The target was a plasmid stabilization system protein from Planctomycetota. Its binding site combined a helical surface with neighbouring loops and a short piece of strand, and the binder was a nanobody.

Target sequence: MLVELRPEASDDLVSAAEYFNDKSLGWGDHFLESIESDLLDLEREAGIHALHHGMPCKFASVFPFAIYYRIETSVAMVYAILSCRMDPGVHMTILKDRG

Starting nanobody: QVQLVESGGGSVQAGGSLRLSCAASGVTSSILFMGWFRQAPGKQREFVAAIAWKVDKTYYADSVKGRFTITRDNAKNTMYLQMDSLKPEDTAVYYCNAIVDTRSPDFDFYWGQGTQVTVSS

Predicted structure:
Amino acid sequence: MLVELRPEASDDLVSAAEYFNDKSLGWGDHFLESIESDLLDLEREAGIHALHHGMPCKFASVFPFAIYYRIETSVAMVYAILSCRMDPGVHMTILKDRG
Amino acid sequence: QVQLVESGGGSVQAGGSLRLSCAASGVTSSILFMGWFRQAPGKQREFVAAIAWKVDKTYYADSVKGRFTITRDNAKNTMYLQMDSLKPEDTAVYYCNAIVDTRSPDFDFYWGQGTQVTVSS
């Protein structure tokens, strides 16, 4: 199944990569590589994940991040990629705003 | 307080080997990653290798791939870097880095003091 990112989810990735790079230059690239691998796995796994905050959610394999998506026609549309360190209420608010 | 202590640096002839260690102490939360960075005089610090602490994943810079091997011993909270086929361009101070998951919304990043590696031609 094709995986696509909403603009807001792409912004989530950029913001997180900038955060990791600000802490230690180079970690942002490794974050992106790891999440891209998780998104590639989602092409094969879309539809098997449990709901979190009313949306299917894949947890990233290495970084503690939640990948929220919805199957739309024949596409797994990624709505958000959010740190599991955020308060769960923040996840709920962001998801309500996006979708 | 989390502390990272590097050891195993030294001088070696080109083609030789060294093994670096980095022991983490004072860790009360989960380690997510540990990694090695290096800085040669007059250059920016660069990534060398990293290892995830809970899954079997490693990452290497292209310049060291096939020559360096990163491993971990979770029971000792220690990471290792086996450096083989050393070249003069590997000469640098090598820094241990750790990313630790804490109670705060931010991740904590820790650095060691560095250990010198010198490779003579």

Numbering is sequential along each chain, not by an antibody scheme. Every structure here, like every gain, loss or tie, was computed rather than measured.

The site included the target's aromatic Y19, F20, W27, F63 and F65, polar H30, E33 and S34, and positively charged R85. At the start, the binder's F33, F37, A50, N97, I99 and F109 gathered around target W27, while its third binding loop, CDR3, also reached Y19, F20 and R85.

Trial 1 combined F33V, N97Y and F107E, which were predicted to reduce affinity compared with the starting design. F33 had packed against target W27, V62 and F63, N97 had hydrogen-bonded to W27, and F107 had lain among Y19, F20, P64, F65 and R85. The variant could not be placed reliably. A charge in that largely nonpolar patch was plausibly costly, but no mutation could be blamed individually.

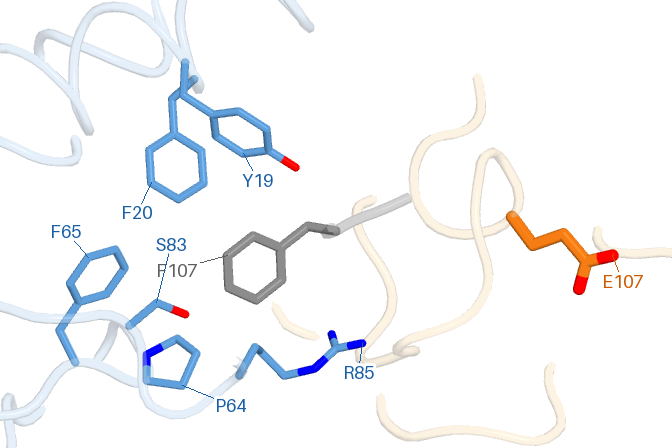
F107E, laid onto the earlier design's pose near target Y19, F20, P64 and F65, with the old side chain gray, the new one orange and target residues blue. In every panel, a dashed line is a polar contact in that particular model; the text counts only contacts that most of the models share.

Trial 2 tried D106W, and predicted binding worsened. This CDR3 aspartate had made a backbone hydrogen bond with target R85. The bulky tryptophan may have disturbed the loop, though its position was too uncertain to tell.

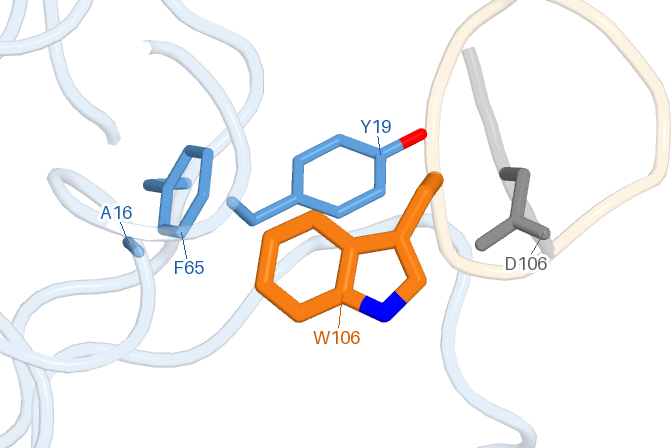
D106W near target A16, Y19 and F65.

Given S104I in trial 3, the variant was expected to fall short of the running best, still the starting design. S104, also in CDR3, had formed another backbone hydrogen bond with target R85. No dependable structure showed whether isoleucine kept it.

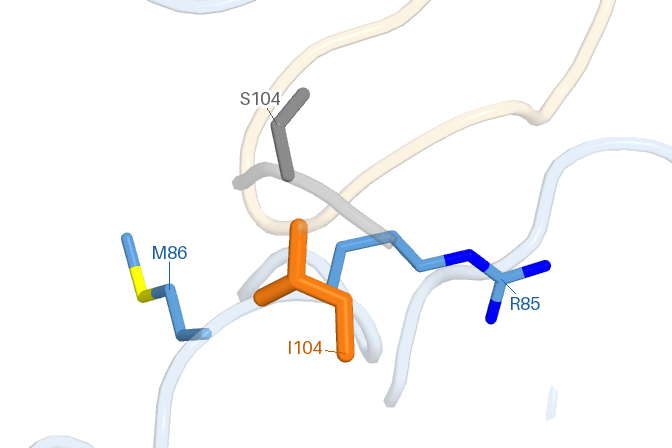
S104I beside target R85 and M86.

Under Y59N in trial 4, modelled binding improved. The CDR2 tyrosine had only grazed target H30, E33, S34 and V62, whereas asparagine hydrogen-bonded to H30 and E33 and rested against H30. A short amide, able to both donate and accept hydrogen bonds, apparently suited this polar helix face. The variant became the running best.

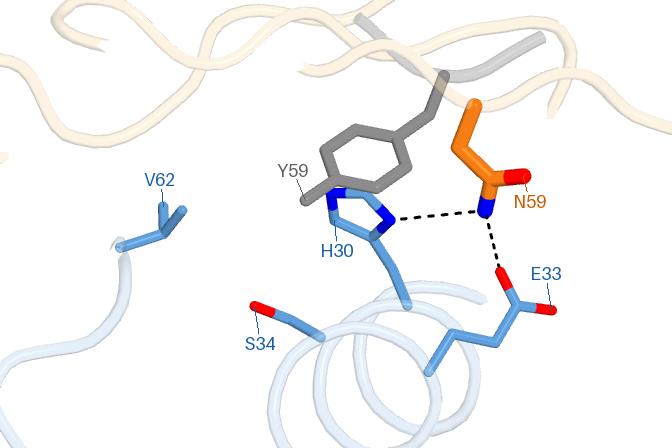
Y59N with target H30, E33, S34 and V62.

In the N97V variant of trial 5, the binder's computed hold was far weaker. Asparagine had both touched and hydrogen-bonded to target W27. Valine's side chain cannot form such a bond, a likely reason for the loss, although the new arrangement was unresolved.

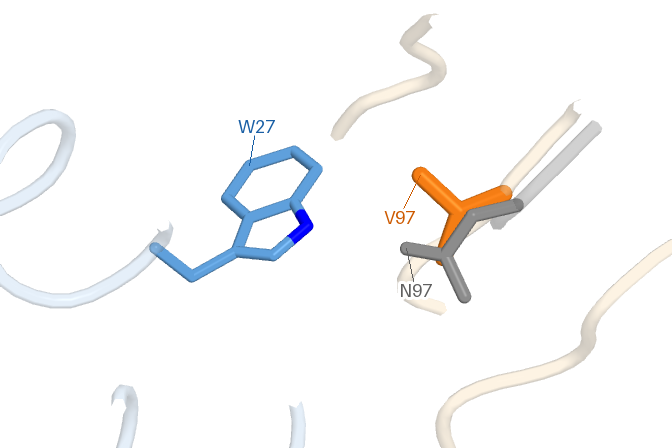
N97V beside target W27.

Trial 6 introduced L32Y, F33Y and F109Y, together predicted to reduce affinity sharply. In CDR1, L32 had met target P64 and F33 had met W27, V62 and F63, while F109 in CDR3 had lain against F20, K23 and W27. Extra bulk and hydroxyl groups may have fitted these surfaces poorly, but no trustworthy pose emerged and the effects could not be separated.

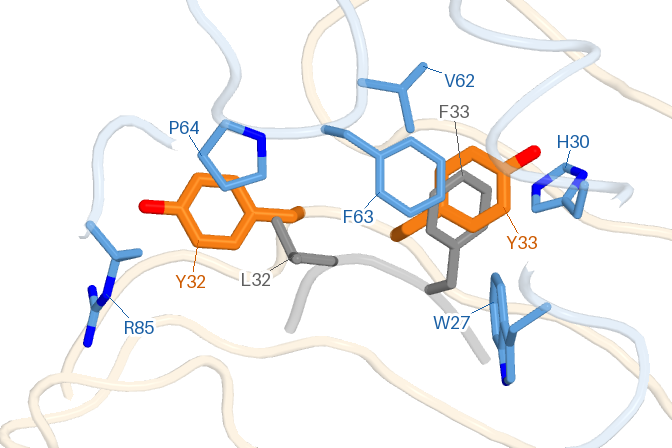
F33Y and L32Y near target W27, V62, F63 and P64.

For L32D in trial 7, the computed verdict was worse binding. Leucine's packing against target P64 gave way to a salt bridge with R85, and binder F47 gained contact with target G26. The new ion pair perhaps failed to repay the lost packing and the cost of stripping water from a charge.

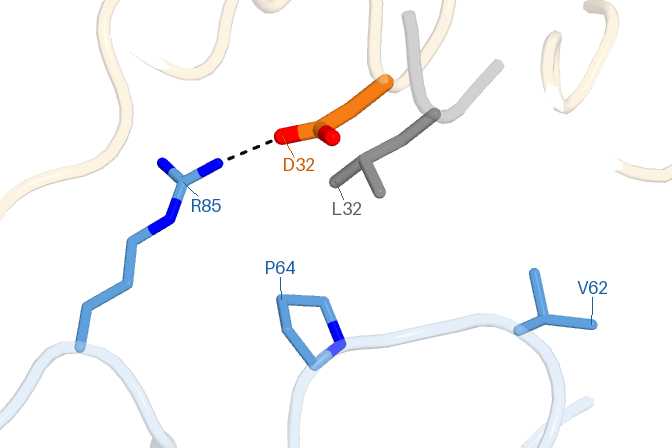
L32D with target V62, P64 and R85.

Given N97R, P105W and F109W in trial 8, the variant was expected to fall far short of the running best. All three enlarged CDR3 residues: N97 had bonded to target W27, P105 had brushed R85, and F109 had covered F20, K23 and W27. Crowding was a reasonable guess, but the complex was too uncertain to locate any clash.

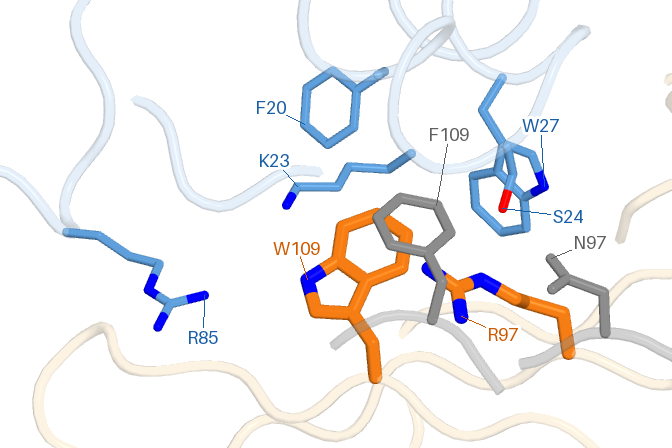
F109W and N97R near target F20, K23, S24 and W27.

Under F109M in trial 9, predicted binding was severely impaired. Methionine is hydrophobic too, but flexible and ringless, and its contacts could not be established. The result suggested that target F20, K23 and W27 favored the flat shape of phenylalanine as well as its nonpolar character.

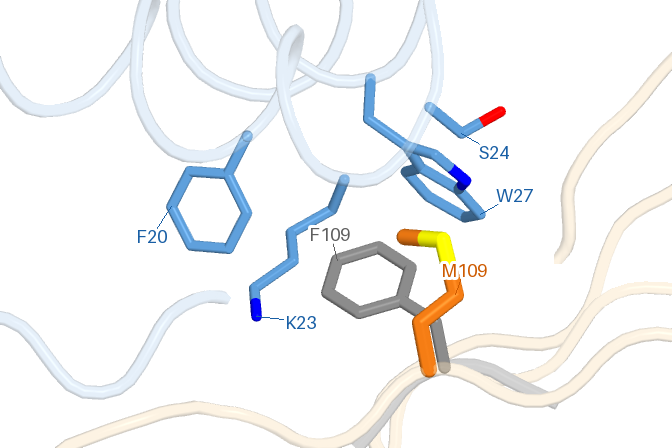
F109M among target F20, K23, S24 and W27.

With A52S, D101R and P105G in trial 10, the modelled hold was much weaker. A52 in CDR2 had lightly touched target V62, and P105 had skimmed R85, with which D101 formed a salt bridge. Reversing that charge could have caused repulsion, and glycine could have loosened CDR3, but there was no reliable structure to support either idea.

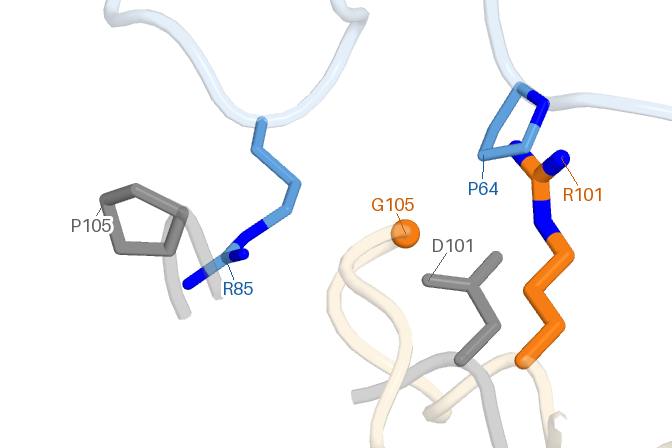
D101R and P105G near target P64 and R85.

Trial 11 repeated S104I, now alongside N59, and it was again predicted to reduce affinity. Here the serine made only marginal contact with target R85, and the variant again lacked a credible placement, so contacts did not explain the loss.

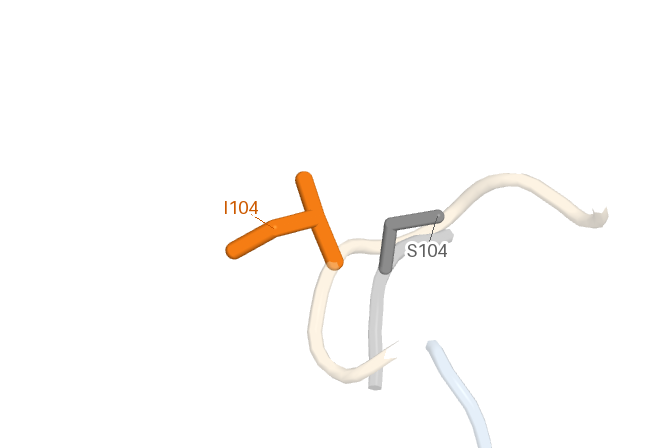
S104I, with no target residue close enough to be drawn.

Trial 12 made D101Y alone, and computed binding worsened greatly. Wherever the neutral tyrosine sat, which remained unclear, it could not reproduce the salt bridge to target R85. This pointed to the value of a small, negatively charged residue here.

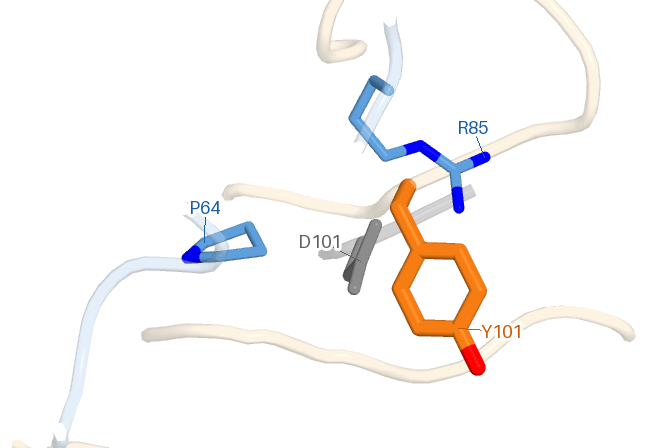
D101Y beside target P64 and R85.

Given F33A, K54R and S104T in trial 13, the variant was expected to surpass the running best by a wide margin. A33 kept contact with target W27 but gave up V62 and F63. Neither residue at CDR2 position 54 engaged the target steadily, and T104, like serine, only brushed R85. Elsewhere, binder F47 gained packing against target G26 and binder N59 against E33, binder K57 formed a salt bridge with target D38, and binder F107 lost its packing against R85. The smaller A33 may have let the surfaces settle differently, but no mutation was isolated. All three were carried forward.

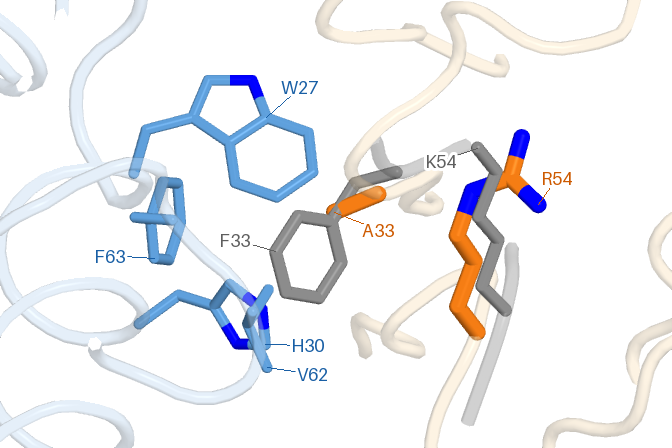
F33A and K54R, shown with target W27, H30, V62 and F63.

Under P105Y in trial 14, modelled binding was greatly impaired. Proline had scarcely touched target R85, and tyrosine merely skimmed R85 and M86, while binder F107 regained its packing against R85. These contacts explained little, so proline's rigidity may instead have been shaping CDR3.

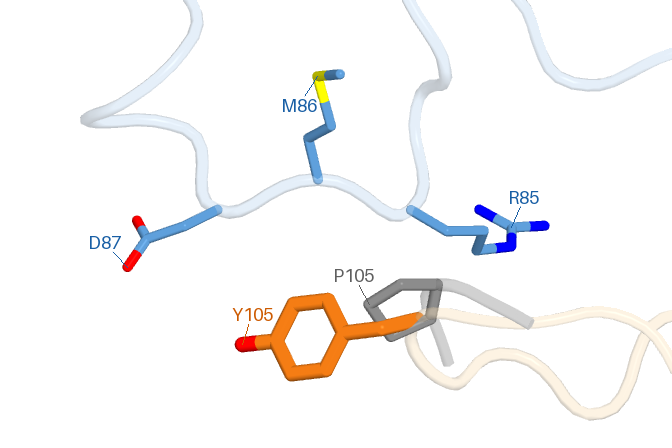
P105Y near target R85, M86 and D87.

In the K57V variant of trial 15, the predicted hold was stronger. The CDR2 lysine had hydrogen-bonded to target S37 and S61 and paired with D38, whereas valine packed against E33 and S34. Binder L32 moved from target P64 to F63, which binder I99 also reached. Polar bonds made by a long, flexible side chain compete with water and restrict its motion, so compact packing may have been worth more. This became the running best.

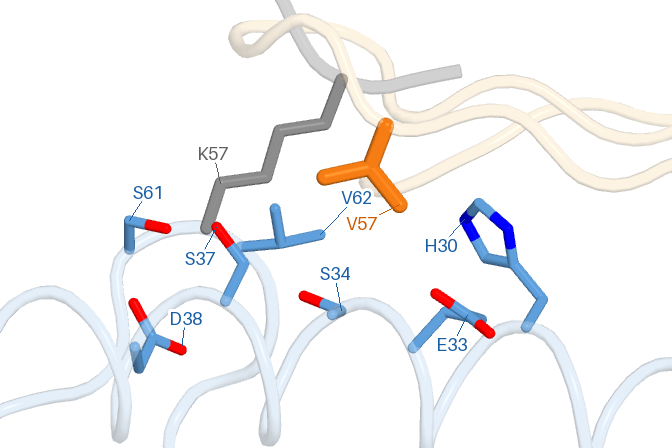
K57V with target E33, S34, S37, D38 and S61.

Trial 16 tried R103G, which was predicted to leave affinity about the same. The CDR3 arginine had held a positive charge near target R85. Glycine removed that charge and hardly touched R85, while binder P105 gained packing there. Any relief from repulsion was perhaps small or offset by added flexibility, and the mutation was not kept.

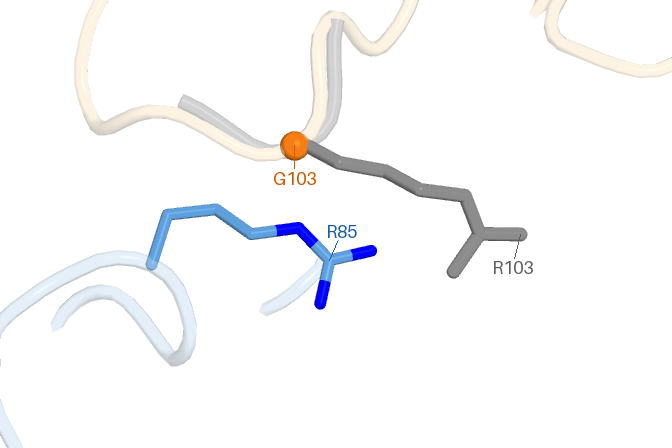
R103G beside target R85.

The best design overall came from trial 15 and carried F33A, K54R, K57V, Y59N and S104T. It was predicted to bind far better than the start, through a confidently modelled interface.

Final nanobody: QVQLVESGGGSVQAGGSLRLSCAASGVTSSILAMGWFRQAPGKQREFVAAIAWRVDVTNYADSVKGRFTITRDNAKNTMYLQMDSLKPEDTAVYYCNAIVDTRTPDFDFYWGQGTQVTVSS

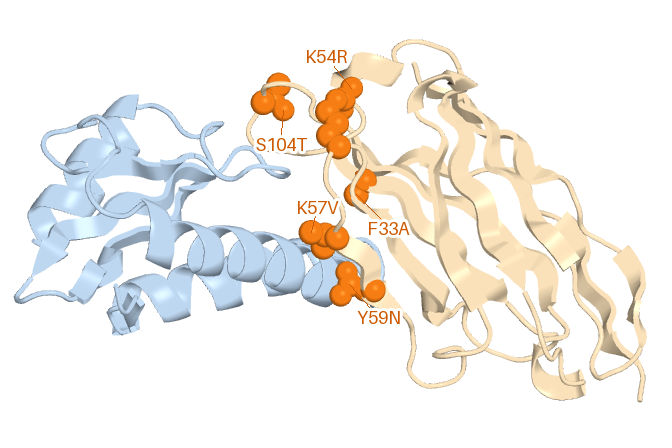
The whole final complex, with the target pale blue, the binder pale orange and side chains that differ from the start as orange spheres.

The predictions favored a binder that surrounded target W27 with nonpolar side chains at 33, 37, 50, 99 and 109 and offered it a hydrogen bond from N97. They favored phenylalanine at 109, with F107 also covering target Y19 and F20, and an aspartate at 101 facing target R85. Along the helix bearing target H30, E33 and S34, they preferred compact binder residues: an amide at 59 and a valine at 57. Alanine at 33, arginine at 54 and threonine at 104 were supported only as a set.

The changes to avoid, by the same predictions, were removing the polar bonds of binder N97 or D101, trading the F109 ring for a flexible chain, replacing L32 with aspartate, and putting isoleucine at 104 or large aromatics at 105 or 106, where proline and aspartate fared better.